Biochemist: The target is a DUF3892 domain-containing protein from Algoriphagus: MTRLRILCCKKFQDSEQKIEITQVGGVNARGEKWAISTKDAVHGIQNGDYEFYIVHEFQELEVLVSEDPEKHLFARGLGYLHNLLEDLPDCP

The starting antibody Fv, with its heavy (HC) and light (LC) chains each numbered sequentially, is: VH: QVQLVESGGGLVKPGGSLRLSCAASGFTFGDDLMSWVRQAPGKGLEWVGRIRFKAKNYTTDYAAPVKGRFTFSRDDSKNTLYLQMSSLKTEDTALYYCTTVGIDVTVFSGAKEYWGQGTLVTVSS VL: DIQMTQSPSSLSASVGDRVTITCRASQSIGDNLNWYQQKPGKAPKFLIYAADSLAGGVPSRFRGSGSGTDFTLTISSLQPEDFATYYCQQKNKTSSTFGQGTKVEIK

The predicted pose of the binder on its target:
């Protein structure tokens, strides 16, 4: 399993204004950019291959997989009610 | 450029002890989950267990046949994983691999696994 | 514990053949299933993860399918470099189990 900091994501907002995160990305310890689809990130979390986190207000927050059938990534905490992944900049 | 090199294998009598090492190069070790897999001569692959990284307090999981006899540890400053074996049995005879998983940065959404070449442990009277 | 059973244990095939190997889990594992290729004297090579996703650098003639308990690895046109032993693996956060292997031999 690899523990990785997510620095960016790709978001789509459909005509019903639902925000969907379709991929996540960051930079590894060697300075190399990485990116994976949400599907593969969910899979890696569930099989124990990957672990992801974000940093918000100098604290690490774990990225989790939702329990619903349309499995999505989220990070919540620090008194915020929304998915903090949505606050990340777009991946280049 | 990522390499894993196992060492410390050899011949040992039943009931004996042995310590294996897995030296990593080509990446910084502290955020990687490390696993051990073994293969008895002429047989299939068998998962031995895993050790997590510092952020998860180096927690471990072991396969049932080795639980209580094998102990994983790691030294992130030396990029080295250790497998301490005790109370060895003849059925522990195998080639022991260390492995880890990474993301392939050369393709979108690529997965990579890295394996060493293994170190042979022979448990025989 | 989850047991993984591969079928067949071995098979003989010719270059260009379509080869199918199956893997059955003793209980549902969703799609948490990997496939590996191993040649004599070498470490296993990671082929497929998540039941149907190719690992980096794996030729498209390899395909994985299935979910739940029944999984299949298919090689659409066998090449000389594909003669090897193939293993399936289930993996979760705390444990993993390999199938016993399927040896693919030249006919």
């Amino acid at each position: 399993m690899t523990r990785l900091r997510i620095l960016c994501c790709k978001k789509f907002q459909d005509s019903e204004q639902k925000i969907e995160i379709t991929q996540v990305g960051g930079v590894n310890a060697r300075g190399e950019k990485w990116a994976i689809s949400t599907k593969d990130a969910v899979h890696g979390i569930q099989n124990g291959d990957y672990e992801f986190y974000i940093v918000h207000e100098f604290q690490e927050l774990e990225v989790l997989v939702s329990e619903d059938p349309e499995k999505h990534l989220f990070a919540r905490g620090l008194g915020y009610l929304h998915n903090l992944l949505e606050d990340l900049p777009d991946c280049p | 450029q990522v390499q894993l090199v196992e060492s410390g294998g050899g011949l040992v009598k039943p009931g004996g002890s042995l310590r294996l090492s897995c030296a990593a190069s080509g990446f910084t070790f502290g955020d990687d989950l490390m696993s051990w897999v073994r293969q008895a001569p002429g047989k299939g692959l068998e998962w031995v267990g895993r050790i997590r990284f510092k952020a998860k307090n180096y927690t471990t999981d072991y396969a049932a046949p080795v639980k209580g006899r094998f102990t994983f540890s790691r030294d992130d400053s030396k990029n080295t994983l250790y497998l301490q074996m005790s109370s060895l049995k003849t059925e522990d005879t195998a080639l022991y691999y260390c492995t880890t998983v990474g993301i392939d940065v050369t393709v979108f959404s690529g997965a990579k696994e890295y394996w060493g070449q293994g170190t042979l442990v022979t448990v025989s009277s | 514990d989850i047991q993984m059973t591969q079928s067949p244990s071995s098979l003989s095939a010719s270059v260009g053949d379509r080869v199918t190997i199956t893997c059955r889990a003793s209980q549902s594992i969703g799609d948490n299933l990997n496939w590996y290729q191993q040649k004599p004297g070498k470490a296993p090579k990671f082929l497929i993860y998540a039941a149907d996703s190719l690992a980096g650098g794996v030729p498209s003639r390899f395909r994985g399918s299935g979910s739940g308990t029944d999984f299949t690895l298919t090689i659409s046109s066998l090449q000389p470099e594909d003669f090897a032993t193939y293993y399936c693996q289930q993996k979760n956060k705390t444990s993993s189990t390999f199938g016993q292997g399927t040896k693919v031999e030249i006919k």

Structural biologist: All structures and outcomes here are predictions, with no measured affinities behind them.

Biochemist: What does the first step, HC D32→P/LC Y49→F/LC K93→G, do?

Structural biologist: HC D32 grazes target M1 and T2, LC Y49 grazes target D40, and LC K93 rests against target Q46. The step is disfavored by the calculation. Proline stays peripheral and phenylalanine meets target D40 and H43, but glycine gives up the Q46 packing. Losing that and the HC R52 salt bridge to target E51 may outweigh the gains.

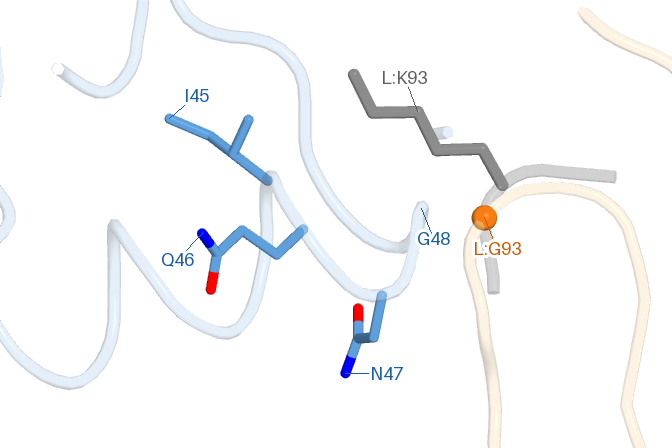
LC K93→G beside target Q46, N47 and G48, with the old side chain gray, the new one orange and the target blue. In every panel, a dashed line is a polar contact in that particular model; some don't hold up in repeat predictions, and the text doesn't count them.

Biochemist: And HC D32→P/HC F53→Y/LC A50→V?

Structural biologist: HC D32 is marginal, HC F53 lies against target M1, R3 and E51, and LC A50 against target H43. This is predicted to impair binding severely. No reliable complex emerges, so contacts cannot explain it.

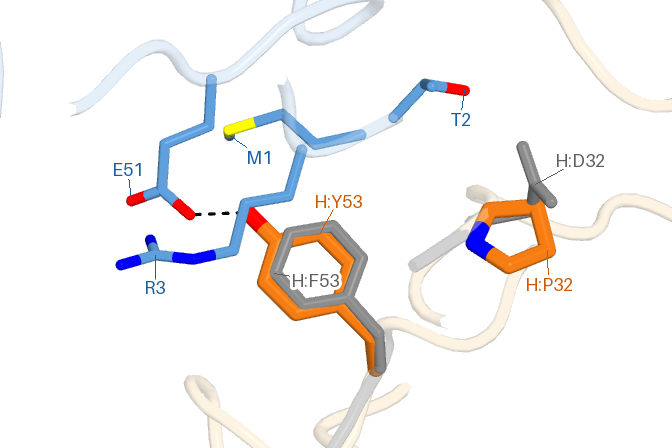
HC F53→Y/HC D32→P near target M1, T2, R3 and E51.

Biochemist: What about HC F53→Y/LC N92→T?

Structural biologist: The same phenylalanine changes, along with LC N92, which skims target Q46 and N47. The pair is favored by the calculation and becomes the reference. Tyrosine keeps the packing on target R3 and E51 and hydrogen-bonds to E51, a plausible gain, while threonine stays peripheral. The previous setback therefore probably involves the other edits.

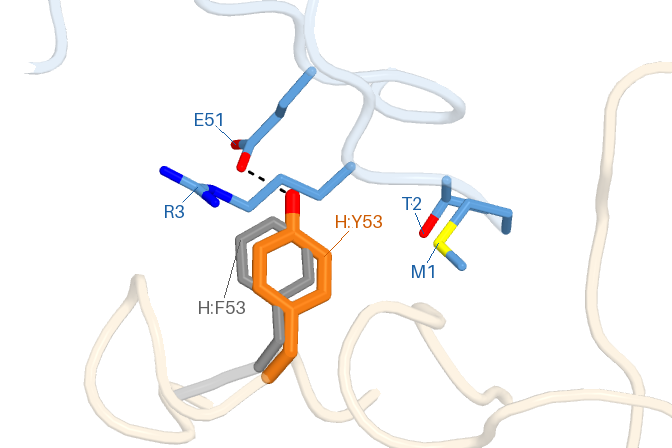
HC F53→Y beside target M1, R3 and E51.

Biochemist: Next, HC L33→Y/HC A55→L/HC I103→V?

Structural biologist: HC L33 contacts target T2, HC A55 meets target R3, and HC I103, in CDR-H3, nestles among target L4, W34, I36, Y50 and F52. The combination is computed to be highly unfavorable, with no dependable pose. Added bulk at the first two sites or less filling of that hydrophobic patch could be responsible.

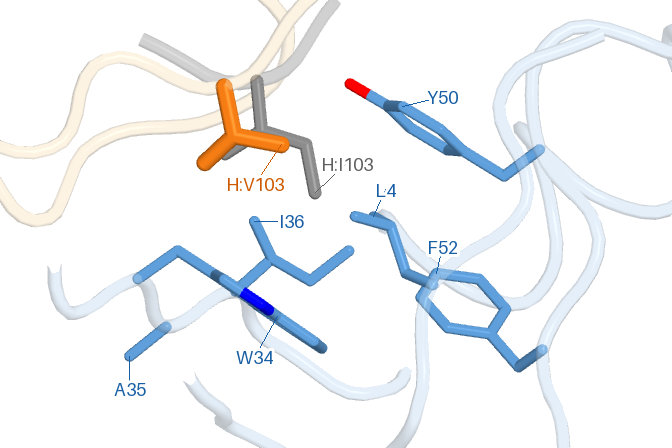
HC I103→V among target L4, W34, I36, Y50 and F52.

Biochemist: How does HC L33→Y/HC Y53→Q/HC A111→N fare?

Structural biologist: HC L33 sits on target T2, HC Y53 engages target R3 and E51, and HC A111 brushes target Y50. It is expected to hurt badly, and the binder cannot be placed with confidence. Tyrosine at HC 33 recurs, making it a suspect, though it never appears alone.

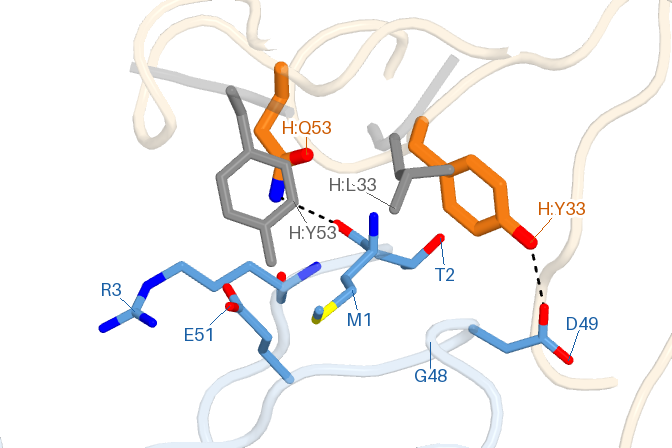
HC Y53→Q/HC L33→Y near target M1, T2, R3 and E51.

Biochemist: And HC T28→D/HC D31→P/HC R52→E?

Structural biologist: HC T28 skims target M1, A29 and R30, HC D31 pairs its backbone with target T2 and R3, and HC R52 forms a salt bridge with target E51. This is strongly disfavored by the calculation. Lacking a trustworthy pose, I can only infer reasons: proline has no backbone NH to donate, and glutamate would face a like charge.

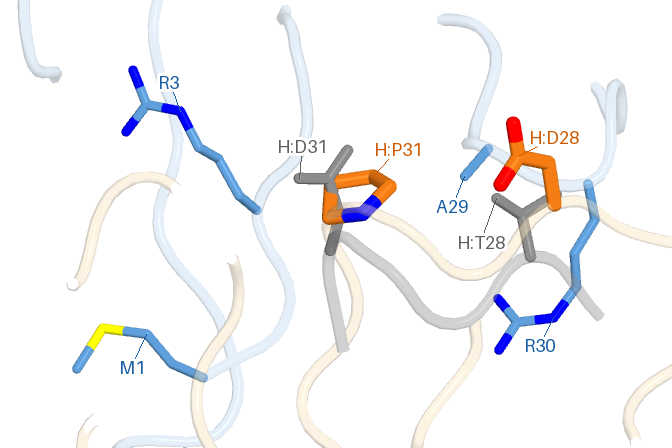
HC D31→P/HC T28→D near target M1, R3, A29 and R30.

Biochemist: What follows from HC G26→A/HC Y53→T/LC T92→I?

Structural biologist: HC G26 and LC T92 only graze target R30 and N47, respectively, while HC Y53 holds target R3 and E51. The step is predicted to impair binding greatly. Alanine's backbone bonds to R30 and isoleucine stays marginal, but threonine loses the R3 packing and E51 bond, perhaps being too short. The HC R52 salt bridge also disappears.

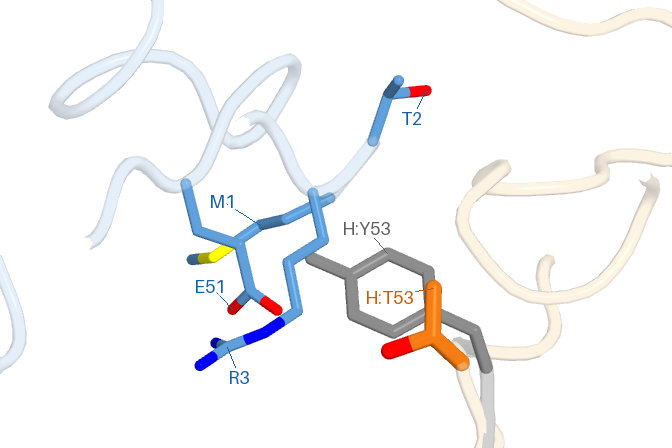
HC Y53→T beside target M1, R3 and E51.

Biochemist: What about HC V101→I/HC I103→F?

Structural biologist: HC V101 leans on target D49, and HC I103 occupies the hydrophobic patch around target W34. The pair is computed to be very unfavorable, leaving no credible complex. Both edits add bulk, so crowding is possible.

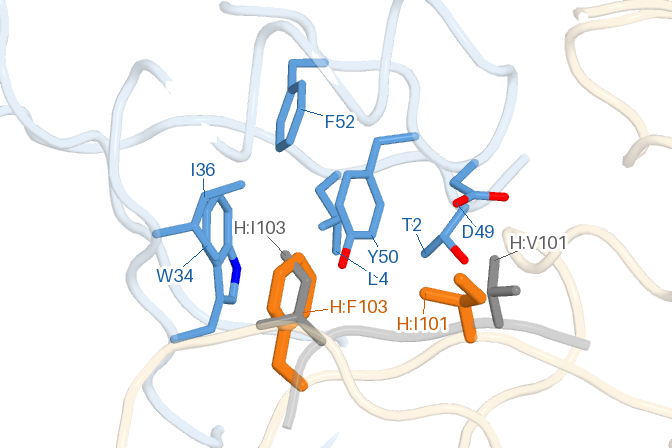
HC I103→F/HC V101→I near target L4, W34, I36, D49 and Y50.

Biochemist: And HC G102→Y/LC D31→Y?

Structural biologist: HC G102 makes a backbone hydrogen bond to target Y50, and LC D31 brushes target H43. This is expected to hurt. The LC tyrosine gains contacts with target K39 and H43, but the HC tyrosine loses the Y50 bond. Glycine may allow a loop shape that tyrosine resists.

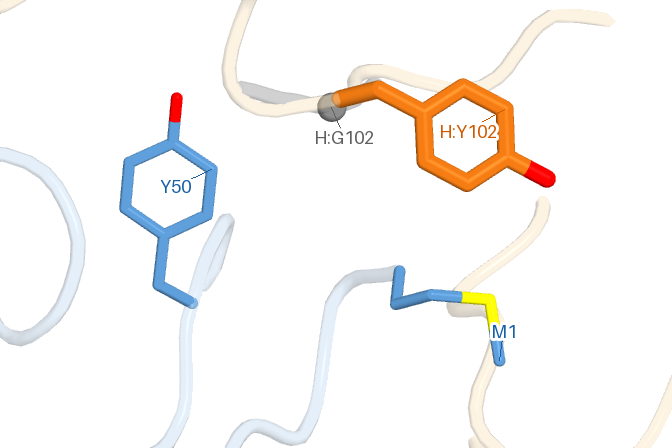
HC G102→Y beside target M1 and Y50.

Biochemist: How about HC V101→D/HC S109→V?

Structural biologist: HC V101 rests on target D49. HC S109 pairs with the backbone of target A35, touches I36 and hydrogen-bonds to S37 and D40. The calculation disfavors this heavily and yields no reliable pose. Presumably aspartate repels target D49, valine misses serine's hydroxyl bonds, or both.

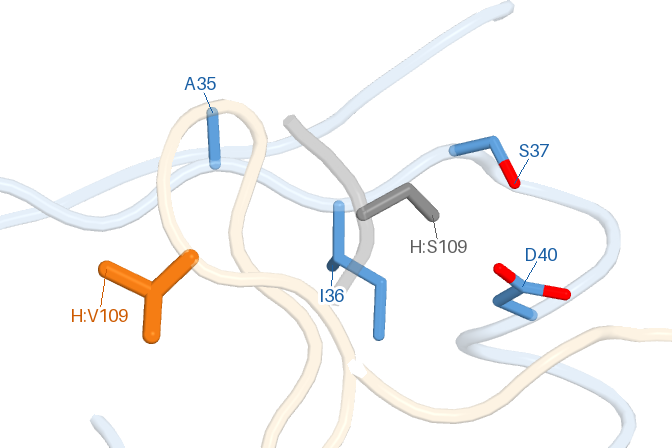
HC S109→V, overlaid on the reference pose, beside target A35, I36, S37 and D40.

Biochemist: What does HC V105→T/HC A111→I/LC N32→Q do?

Structural biologist: HC V105 lies against target E32 and W34, HC A111 hardly reaches target Y50, and LC N32 bonds to target H43. The step is predicted to improve binding and becomes the reference. Threonine adds packing on target K33, isoleucine reaches D40 and Y50, and glutamine bonds to both H43 and N47. Better reach and polar matching may contribute, but no edit is isolated.

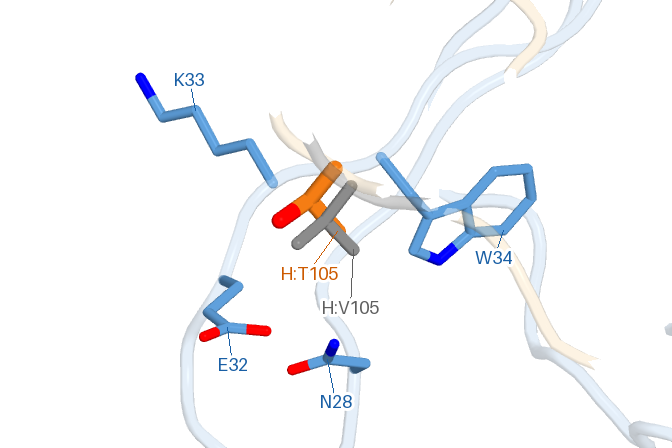
HC V105→T beside target E32, K33 and W34.

Biochemist: Then HC G26→R/HC L33→A/HC Y53→I?

Structural biologist: HC G26 skims target R30, HC L33 holds target M1, and HC Y53 packs against target R3 and bonds to E51. This is computed to be unfavorable. Arginine's backbone bonds to R30, alanine keeps M1, and isoleucine keeps R3 but drops E51. HC S109 also loses a bond to target S37. The contacts single out no cause.

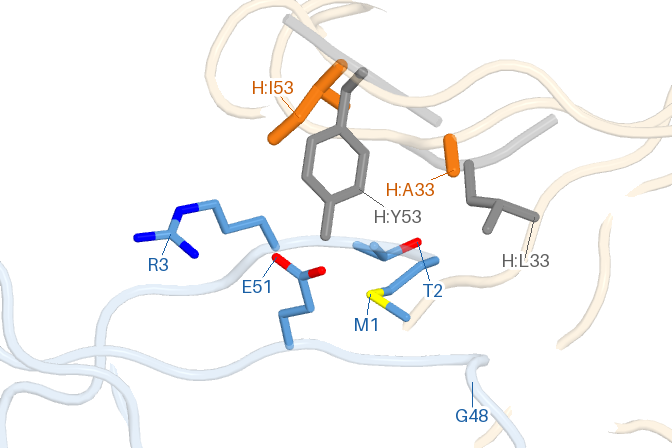
HC Y53→I/HC L33→A near target M1, R3 and E51.

Biochemist: And HC D32→N/HC Y53→I/LC D52→S?

Structural biologist: HC D32 grazes target M1 and T2, HC Y53 engages target R3 and E51, and LC D52 forms a salt bridge with target K39. This is expected to help and is carried forward as the reference. Asparagine stays marginal, isoleucine retains R3, and serine leaves the target. HC T105 and LC D31 gain bonds to target E32 and H43, respectively, yet salt bridges vanish, including that of HC R52, so contacts explain the result poorly. The tyrosine's E51 bond appears dispensable.

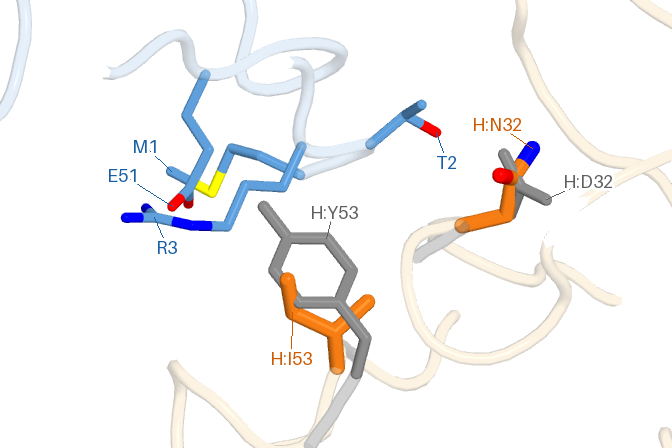
HC Y53→I/HC D32→N near target T2, R3 and E51.

Biochemist: What about HC G26→K/HC I103→V/LC D31→H?

Structural biologist: HC G26 brushes target R30, HC I103 sits against target L4, W34 and I36, and LC D31 bonds to target H43. The step is predicted to impair binding sharply. Lysine's backbone bonds to R30, and valine keeps the same partners, but histidine loses the H43 bond. HC T105 and HC F108 also shed contacts, suggesting that the smaller valine may unsettle CDR-H3.

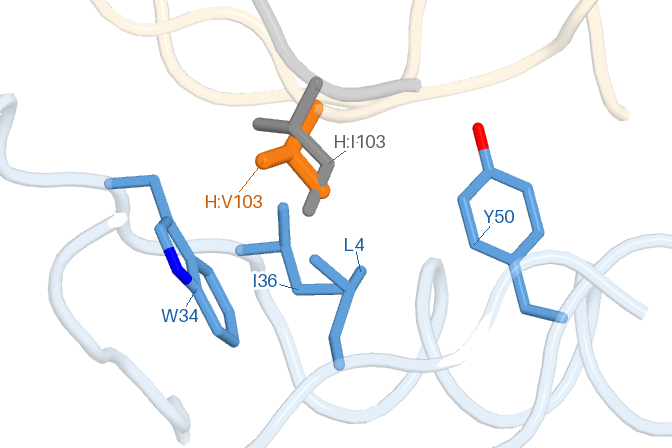
HC I103→V among target L4, W34 and I36.

Biochemist: And HC L33→I/LC D31→G/LC Q32→H?

Structural biologist: HC L33 contacts target M1 and T2, LC D31 bonds to target H43, and LC Q32 to H43 and N47. The calculation finds this roughly neutral, so the reference stays. Isoleucine adds packing on T2, glycine loses its H43 bond, and histidine bonds to H43 while resting against N47. Gains and losses may cancel.

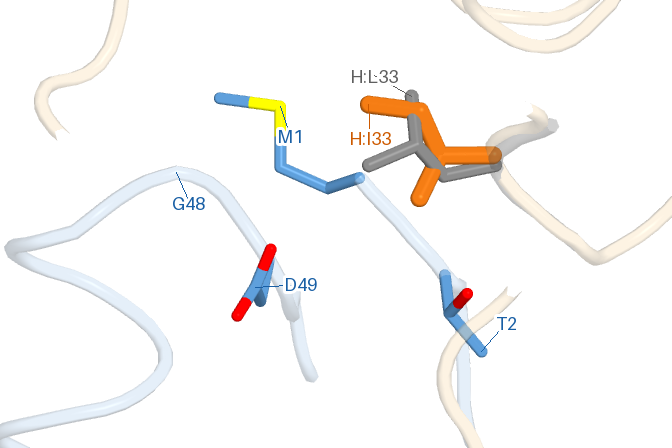
HC L33→I beside target M1 and T2.

Biochemist: How does HC V101→Y/LC Y49→E/LC A50→S fare?

Structural biologist: HC V101 contacts target T2, D49 and Y50, LC Y49 bonds to target D40, and LC A50 touches target H43. It is expected to hurt greatly, and no convincing pose remains. The new tyrosine might crowd its site, and glutamate might repel D40.

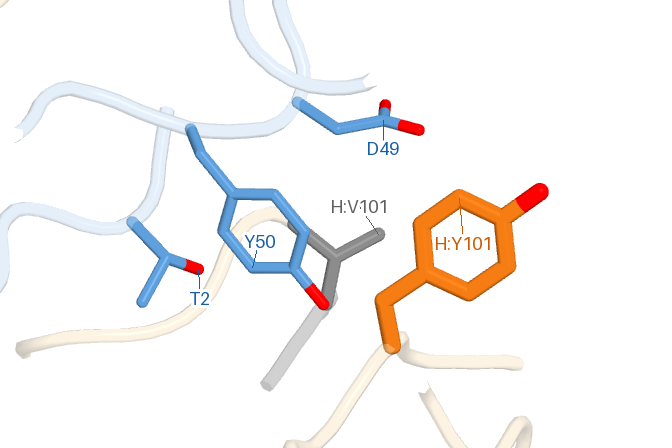
HC V101→Y near target T2, D49 and Y50.

Biochemist: Which design is best overall?

Structural biologist: The current reference, which has a confidently modelled interface and is strongly favored over the start by the calculation. It carries HC D32→N/HC F53→I/HC V105→T/HC A111→I/LC N32→Q/LC D52→S/LC N92→T.

Its sequence is: VH: QVQLVESGGGLVKPGGSLRLSCAASGFTFGDNLMSWVRQAPGKGLEWVGRIRIKAKNYTTDYAAPVKGRFTFSRDDSKNTLYLQMSSLKTEDTALYYCTTVGIDTTVFSGIKEYWGQGTLVTVSS VL: DIQMTQSPSSLSASVGDRVTITCRASQSIGDQLNWYQQKPGKAPKFLIYAASSLAGGVPSRFRGSGSGTDFTLTISSLQPEDFATYYCQQKTKTSSTFGQGTKVEIK

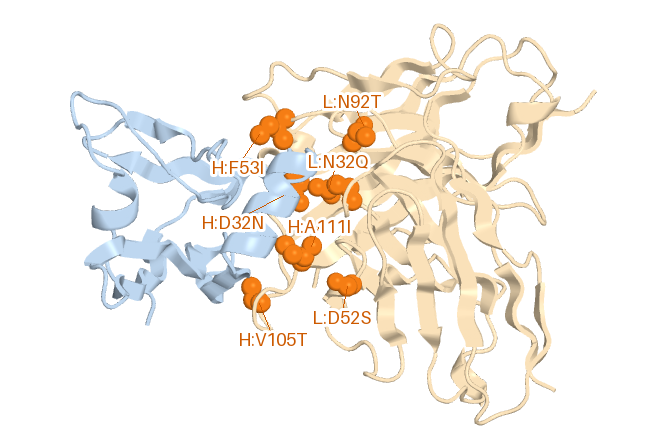
The whole final complex, with the target pale blue, the binder pale orange and side chains that differ from the start as orange spheres.

Biochemist: So what does this target want from a binder?

Structural biologist: The predictions favor a closely fitted CDR-H3: valine at HC 101 against target D49, glycine at HC 102 by target Y50, and isoleucine at HC 103 on target L4, W34 and I36. Polar HC T105 and HC S109 bond to target E32 and D40, respectively, while hydrophobic HC F108 and HC I111 cover target A35 to S37 and Y50.

Around that loop, they favor backbone bonds from HC D31 and HC L33 to the target's N-terminal strand, isoleucine or an aromatic at HC 53 against target R3, and hydrogen-bonding side chains at LC 32 and LC 49 for the helix bearing target D40, H43 and N47. HC K56 and LC K91 supply positive charge for target E51 and D49, respectively.

Since edits always come in groups, the cautions are inferences: avoid resizing HC 101 to 103, proline at HC 31 or 32, tyrosine at HC 33, removing the HC S109 hydroxyl, and acidic side chains facing target D40, D49 or E51.